# Minibinder swaps against molybdopterin synthase

The target was the molybdopterin synthase catalytic subunit from Actinomycetes.

Target sequence: MATDQNPATIVHAAVSSVPIDADTAWTAVETDTTGAVVTFGGVVRNHDGGRDVTRLTYTAHPTANATMRELAEQVASRHPGTRLWVAHRIGELAIGDSALIAAAASSHRGEAFDACRDLVETVKHGIPVWKEQFFADGDTEWVGSA

Starting binder: DEELRAYLKEIALDAARGHLGWEEFSDDEVEVSIEKLEANPESVFATVFVRNPDGEEARIQIFIENGIIYVRLKEPI

Predicted structure:
């Protein structure tokens, strides 16, 4: 019996200069056939190396939006029947802001978990962004790429 | 309800294997406990704690409404 599957849908894949949040992502990916939605959030923390971090900035290579779409297309090719949403925040972030949001929707939760994990790993390793951290004592530090 | 709690633990273990990469551990090796559960006829919200034999821990938020399972995972960056 031939299996009739819809191709994966990339609902959103971009670098964002404005705040991102998981509620936007999961609302965007669900449809009438959705059985599960999995979201992942990478969140800014208040400590690095025992020092209080007050804020951080993400800077993106000029190709970052195009790269994000290419990465999402790679993930989509591996996960038919899913709907995918991913964004990486750039610019200045405060403690508690989300730097990375990924979401995957599918008919079954196993498929959604697999797709979301793949999306997060693929983007984290491939997206050309880097962060600069600002500490409470006034120092700054560049941290290697995401 | 005992059946609901078992279902929520199953979902959390699936998330641990599928997203946290804990495939090397059997379900018996992962500590699973429900820390928060709010259930009514229309929706379920739960926070499920998991810990593996290596001492790694996570809290998995599960929301079920209209037959759809929503799972949220967070990590510091």
């Amino acid at each position: 019996m031939a299996t009739d599957q819809n191709p994966a849908t990339i609902v959103h894949a971009a670098v964002s200069s404005v705040p991102i949040d998981a509620d936007t992502a999961w609302t965007a990916v669900e449809t009438d056939t959705t059985g599960a939605v999995v979201t992942f959030g990478g969140v800014v923390r208040n400590h690095d190396g025992g020092r209080d971090v007050t804020r951080l900035t993400y800077t993106a290579h000029p190709t970052a939006n195009a790269t994000m779409r290419e990465l999402a297309e790679q993930v989509a090719s591996r996960h038919p029947g899913t709907r995918l949403w991913v964004a990486h925040r750039i610019g200045e972030l405060a403690i508690g802001d989300s730097a990375l949001i990924a979401a995957a929707a599918s008919s079954h939760r196993g498929e959604a978990f697999d797709a979301c994990r793949d999306l997060v790993e693929t983007v984290k390793h491939g997206i050309p962004v880097w962060k600069e951290q600002f500490f409470a004592d006034g120092d700054t530090e560049w941290v290697g790429s995401a | 309800d005992e059946e609901l709690r078992a279902y929520l633990k199953e979902i959390a273990l699936d998330a641990a294997r599928g997203h946290l990469g804990w495939e090397e551990f059997s379900d018996d090796e992962v500590e699973v406990s429900i820390e928060k559960l709010e259930a009514n006829p229309e929706s379920v919200f739960a926070t499920v704690f998991v810990r593996n034999p290596d001492g790694e821990e996570a809290r998995i938020q599960i929301f079920i409404e209209n037959g759809i399972i929503y799972v949220r995972l967070k990590e510091p960056i």

Every structure and binding effect described here, however believable, was computed rather than measured.

## Step 1: Glu75→Lys

Swapping the binder's Glu75→Lys sharply decreased predicted affinity. In the binder's fourth strand, Glu75 had rested against target Phe40 and made backbone hydrogen bonds with Gly41 and Val43. The variant could not be placed reliably. Lysine can make the same backbone bonds, so its positive charge near target Lys124 may have been the problem.

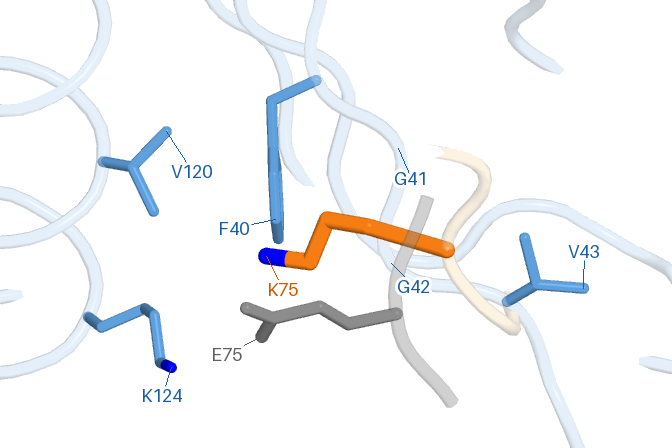
Glu75→Lys overlaid on the earlier pose near Phe40, Val43 and Lys124, with the old side chain gray, the new one orange and target residues blue. Only one of the repeated predictions is pictured each time, with dashes for its possible hydrogen bonds; the text goes by what most predictions agree on, which may be fewer bonds.

## Step 2: Val71→Pro

Val71→Pro ranked far worse than the baseline, still the starting design. This fourth-strand valine had paired its backbone with target Val37 and Thr39 and packed against Phe113. No dependable pose emerged with proline, which lacks an amide hydrogen and probably disrupted the strand pairing.

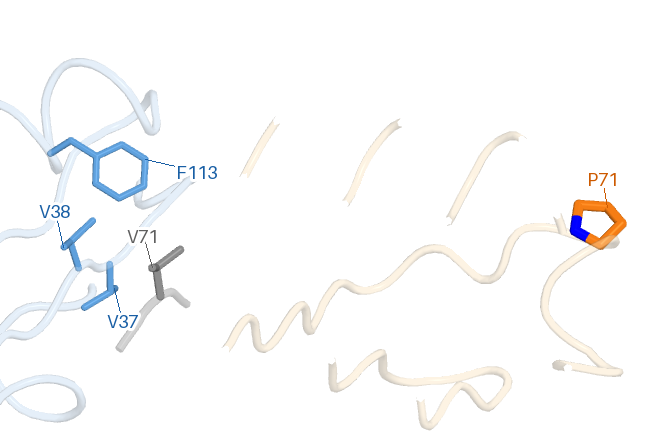
Val71→Pro overlaid on the earlier pose beside target Val37, Val38 and Phe113.

## Step 3: Asp14→Thr and Lys74→Arg

Together, Asp14→Thr and Lys74→Arg were expected to reduce affinity greatly. In the binder's first helix, Thr14 kept the aspartate's contact with target Phe113 but lost its salt bridge to Arg109, and binder Ile11 also left that arginine. Arg74, like the lysine, only grazed target Gly41 and Val43. Weaker attachment to Arg109 was a plausible cause, though the swaps were not separated.

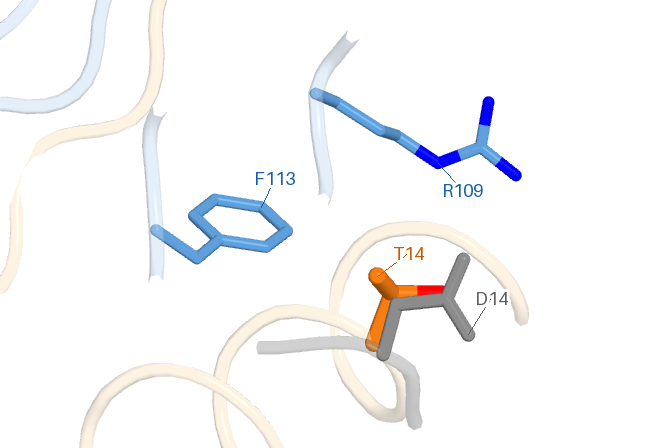
Asp14→Thr with target Arg109 and Phe113.

## Step 4: Ile69→Thr and Ile77→Tyr

With Ile69→Thr and Ile77→Tyr, predicted affinity increased, and the pair became the baseline. Thr69 preserved the fourth strand's backbone bonds to target Gly35 and Val37. At the binder's C-terminus, isoleucine had packed against target Gly42, Val43 and Ala99. Tyrosine kept Gly42, Ala99 and the backbone bond to Val43, reached Tyr58, Leu100 and Lys124, and bonded to Lys131 through its backbone. The ring seemed to fill this pocket better, although Thr69 may have contributed.

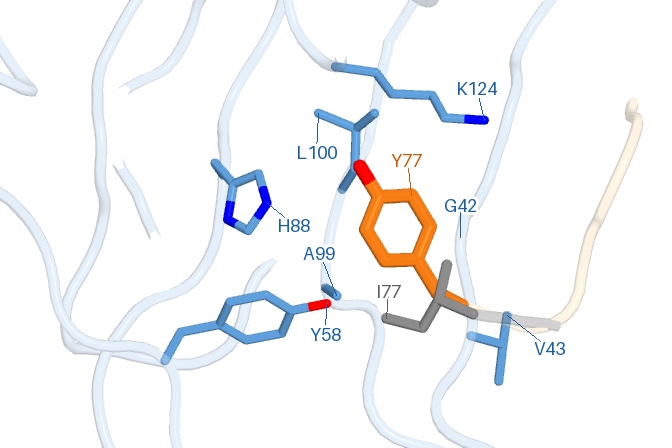
Ile77→Tyr among target Gly42, Tyr58, Ala99, Leu100 and Lys124.

## Step 5: Asp14→Trp and Tyr70→Ile

The variant carrying Asp14→Trp and Tyr70→Ile ranked much worse. Its position on the target was uncertain. Tryptophan could not replace Asp14's salt bridge to target Arg109. In the fourth strand, Tyr70 had lain against target Trp26, Glu30 and Val37 and hydrogen-bonded to Glu30, which isoleucine's side chain cannot do. Either loss could have mattered.

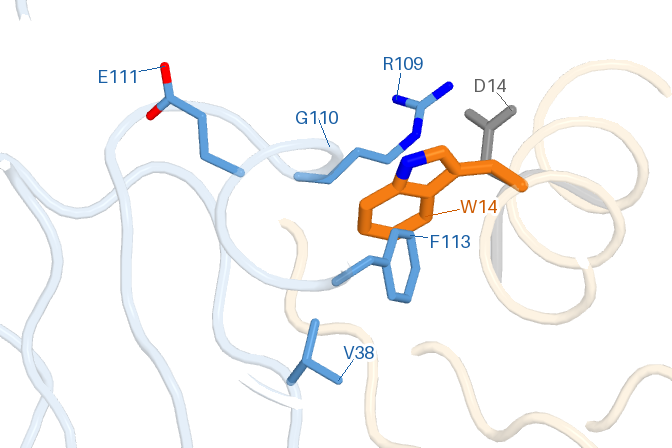
Asp14→Trp overlaid on the earlier pose near target Arg109 and Phe113.

## Step 6: Tyr7→Arg and Leu73→Val

Predicted affinity fell steeply with Tyr7→Arg and Leu73→Val. Tyr7, in the first helix, had only brushed target Arg109, and Arg7 made no lasting contact. Val73 retained leucine's backbone bonds to target Thr39 and Gly41. Elsewhere, binder His19 lost a hydrogen bond to the backbone of target Arg117, and binder Glu75 lost a salt bridge to Lys124. The binder may have shifted, since contacts at the swapped sites explained little.

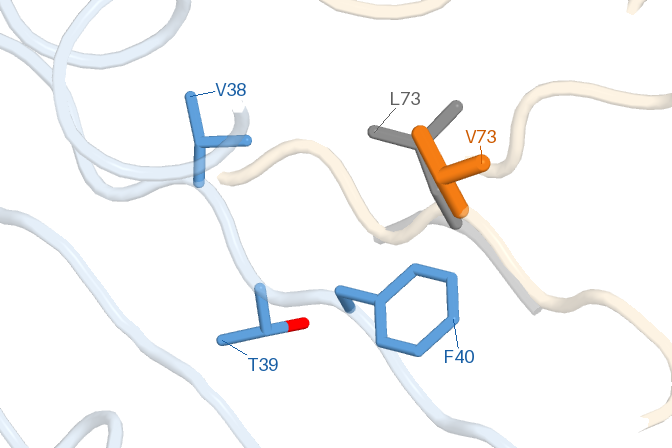
Leu73→Val beside target Val38, Thr39 and Phe40.

## Step 7: Gly18→Leu and Tyr70→Leu

Combining Gly18→Leu with Tyr70→Leu ranked far below the baseline. No trustworthy complex was obtained. Gly18, in the first helix, had sat just within reach of target Phe113, Asp114 and Arg117, where leucine might not fit. Leu70 again removed the ring and hydroxyl that had engaged target Trp26 and Glu30, but neither Tyr70 replacement was tested alone.

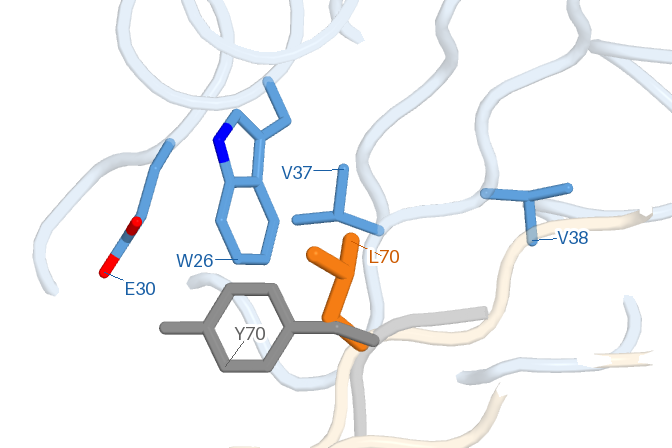
Tyr70→Leu overlaid on the earlier pose near target Trp26, Glu30 and Val37.

## Step 8: Lys74→Glu and Tyr77→Trp

Lys74→Glu with Tyr77→Trp was expected to enhance affinity, and both were carried forward. Glu74 kept the lysine's packing against target Val43 and added a salt bridge to Arg45. Trp77 retained most of the tyrosine's contacts, reached target Phe40 and Val120, and hydrogen-bonded to His88, while packing on Tyr58 gave way to a backbone-mediated bond. Binder Glu75 lost its bridge to target Lys124. Better charge matching, a fuller pocket or both could explain the gain.

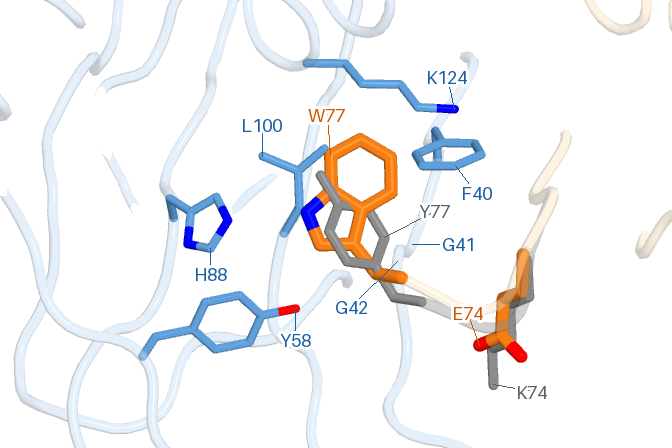
Tyr77→Trp and Lys74→Glu with target Phe40, Tyr58, His88, Leu100 and Lys124.

## Step 9: Ile68→Phe and Glu74→Arg

A large decrease in predicted affinity followed Ile68→Phe and Glu74→Arg. Early in the fourth strand, Phe68 kept isoleucine's contacts with target Glu30 and Thr34 and added Asp32. Arg74 gave up the bridge to target Arg45 and only skimmed Gly41, Val43 and Gly96. As in step 3, arginine here accompanied a poor result, perhaps through repulsion from Arg45, though Phe68 could not be cleared.

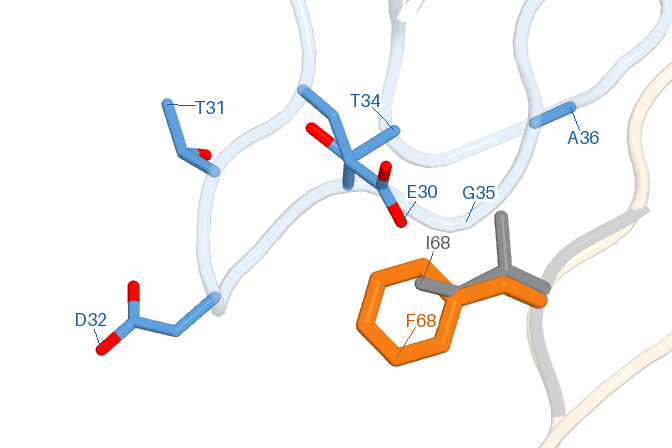
Ile68→Phe beside target Glu30, Asp32 and Thr34.

## Step 10: His19→Val

On its own, His19→Val ranked better and became the baseline. This first-helix histidine had contacted target Phe40, Cys116 and Arg117 and hydrogen-bonded to the backbone of Arg117. Valine instead packed against Phe113. Binder Val71 gained contact with target Val38, while binder Ile68 eased away from Glu30. A small nonpolar side chain apparently let helix and strand settle better around this hydrophobic patch, despite the lost hydrogen bond.

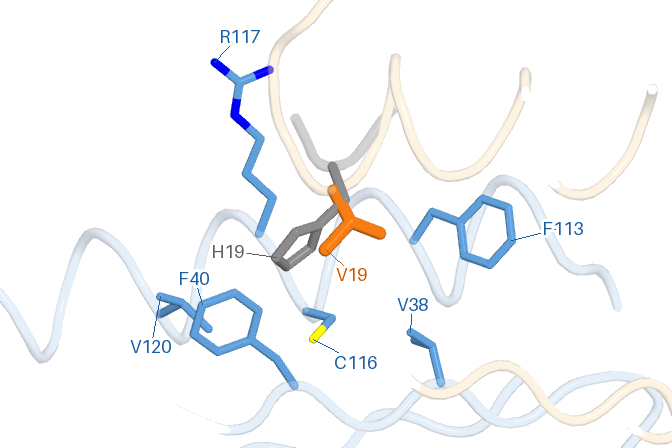
His19→Val among target Val38, Phe40, Phe113, Cys116 and Arg117.

## Step 11: Ala15→Arg and Pro76→Glu

Ala15→Arg plus Pro76→Glu was expected to reduce affinity severely. The variant had no convincing placement. Ala15, in the first helix, had packed against target Phe113, and Pro76, ending the fourth strand, against Arg45. Arginine may have crowded the hydrophobic patch, or losing proline may have loosened the segment leading to binder Trp77.

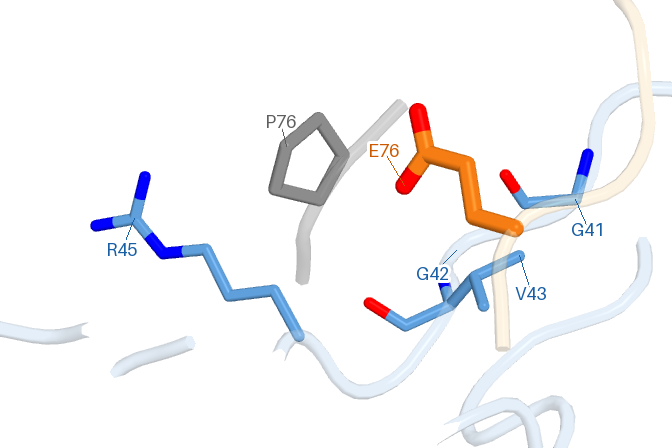
Pro76→Glu overlaid on the earlier pose near target Val43 and Arg45.

## Step 12: Ile68→Asp and Glu74→Gln

Predicted affinity was essentially unchanged by Ile68→Asp and Glu74→Gln, so the baseline stayed. Ile68 had been only loosely associated with the target, and aspartate rested on Gly35. In this baseline, Glu74 packed against target Gly41 and Val43 without the earlier Arg45 bridge, and glutamine kept the Val43 contact. A negative charge at binder position 74 therefore seemed dispensable.

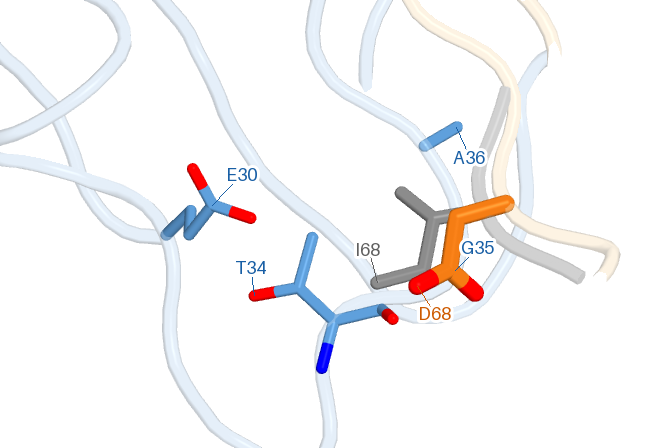
Ile68→Asp beside target Glu30, Thr34, Gly35 and Ala36.

## Step 13: Glu10→Arg and Phe63→His

Glu10→Arg and Phe63→His ranked about level with the baseline and were not kept. In the first helix, Arg10 lost the glutamate's salt bridge and hardly touched target Arg109. In the third strand, His63 lost phenylalanine's faint contact with target Trp26. Both interactions looked expendable, possibly because binder Asp14 remained available to pair with Arg109.

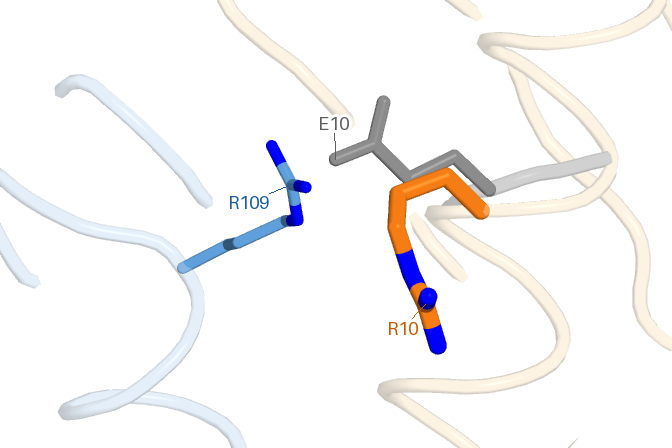
Glu10→Arg with target Arg109.

## Step 14: Val19→Glu and Glu74→Gln

Introducing Val19→Glu alongside Glu74→Gln decreased predicted affinity substantially. Glu19 left target Phe113 for Cys116 and Arg117, bonding to the latter's backbone much as histidine had, and binder Val71 lost target Val38. Gln74 kept target Gly41 but not Val43. Because Gln74 had been tolerated in step 12, the likelier cause was a charged residue at the hydrophobic patch.

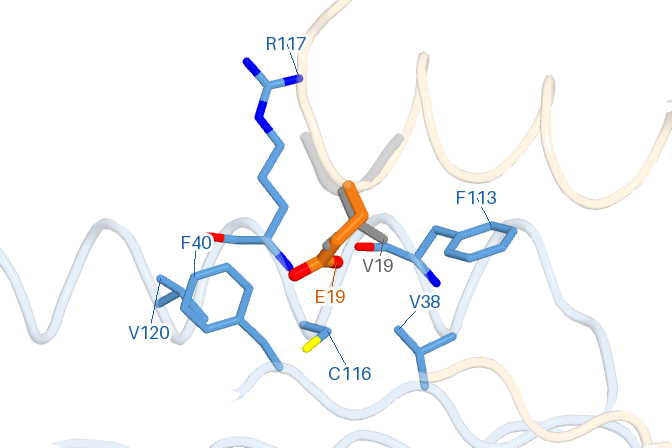
Val19→Glu among target Val38, Phe113, Cys116 and Arg117.

## Step 15: Ile68→Val and Arg72→His

The pairing of Ile68→Val and Arg72→His ranked about the same, leaving the baseline in place. Val68 remained as peripheral as isoleucine. Midway along the fourth strand, Arg72 had packed against target Ala22 and formed a salt bridge with Asp23. Histidine instead packed against Thr39 and hydrogen-bonded to its side chain and backbone, while binder Val71 lost target Val38. The new contacts may have offset the losses.

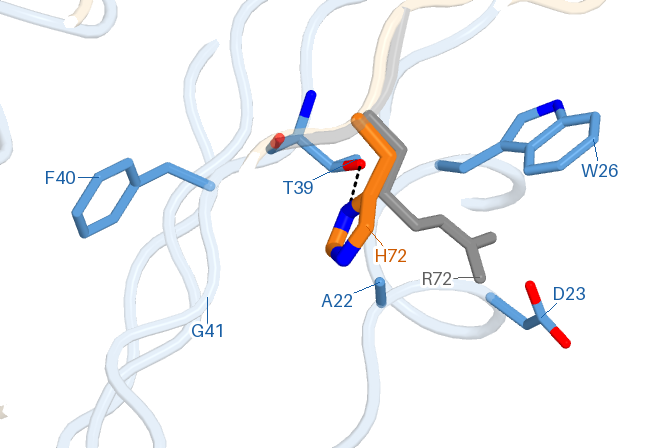
Arg72→His near target Ala22, Asp23 and Thr39.

## Step 16: Ala15→Asp and Glu23→Asp

Ala15→Asp combined with Glu23→Asp ranked considerably worse. Asp15 still touched target Phe113, but put a charge against its ring. In a binder loop, the shorter Asp23 lost glutamate's salt bridge to target Arg117. Binder Leu73 gained contact with target Phe40, but the Glu10 bridge to target Arg109 and Val71 packing on target Val38 disappeared. Either swap might have unsettled the helix.

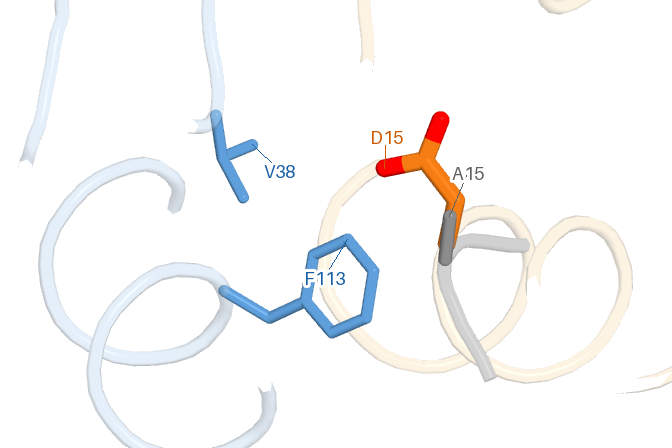
Ala15→Asp beside target Val38 and Phe113.

## Step 17: Glu75→Val

Glu75→Val left predicted affinity about where it was and was not adopted. Valine preserved the packing against target Phe40 and the backbone bonds to Gly41 and Val43, although binder Glu74 slipped off Gly41. The acid thus appeared unnecessary here, suggesting that step 1 had suffered from adding lysine more than from removing glutamate.

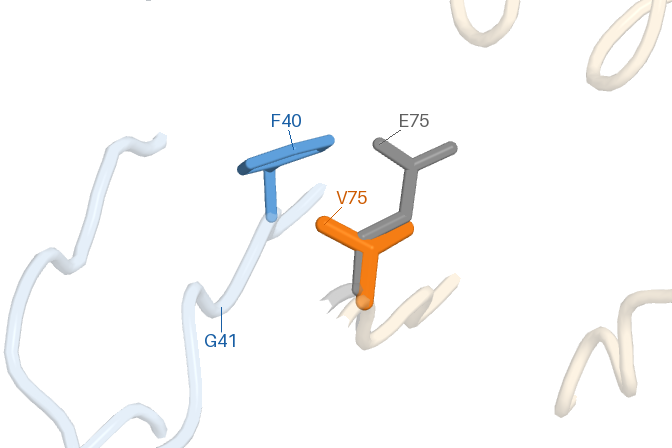
Glu75→Val with target Phe40 and Gly41.

## Step 18: Glu10→Arg and Ile68→Arg

With Glu10→Arg and Ile68→Arg, the design ranked no better or worse, and the baseline stood. Arg10 again gave up the bridge to target Arg109. Unlike the loosely placed isoleucine, Arg68 formed a salt bridge with target Glu30 and hydrogen bonds to the backbone of Thr31, Asp32 and Thr34. These brought no evident gain, perhaps because exposed polar groups already interact well with water.

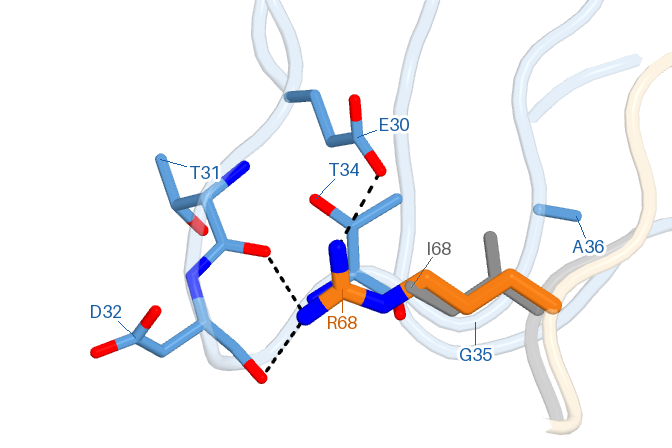
Ile68→Arg beside target Glu30, Thr31, Asp32 and Thr34.

## The final design

The best design was the baseline from step 10, carrying His19→Val, Ile69→Thr, Lys74→Glu and Ile77→Trp. It ranked far better than the start, and its interface was predicted with confidence.

Final binder: DEELRAYLKEIALDAARGVLGWEEFSDDEVEVSIEKLEANPESVFATVFVRNPDGEEARIQIFIENGITYVRLEEPW

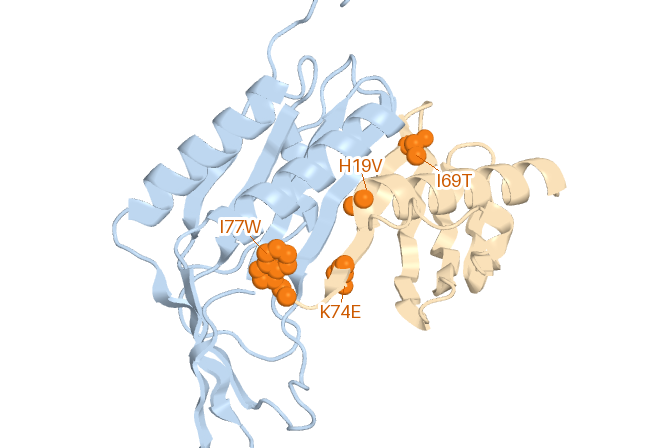
The final complex, with the target pale blue, the binder pale orange and side chains differing from the start as orange spheres.

## What the target wants from a binder

The predictions favored an unbroken binder strand, paired through positions 69, 71, 73, 75 and 77 with the target backbone from Gly35 to Val43. It ended best in a large aromatic residue, with Trp77 among target Phe40, Ala99, Leu100 and Val120 and bonded to His88, although both gains there came with a second swap.

Around target Phe113, they favored small nonpolar side chains at binder positions 15, 19 and 71, with Val19 the only improvement isolated. On evidence from paired swaps, it appeared safest to keep binder Asp14 against target Arg109, Glu23 against Arg117, and Tyr70 against Trp26 and Glu30. Binder positions 10, 63, 68 and 72 were more forgiving, and 74 and 75 accepted acidic or neutral residues.

The features to avoid, as modelled, were proline at binder position 71, lysine at 75 and, less certainly, arginine at 74 or charged side chains at 15 and 19.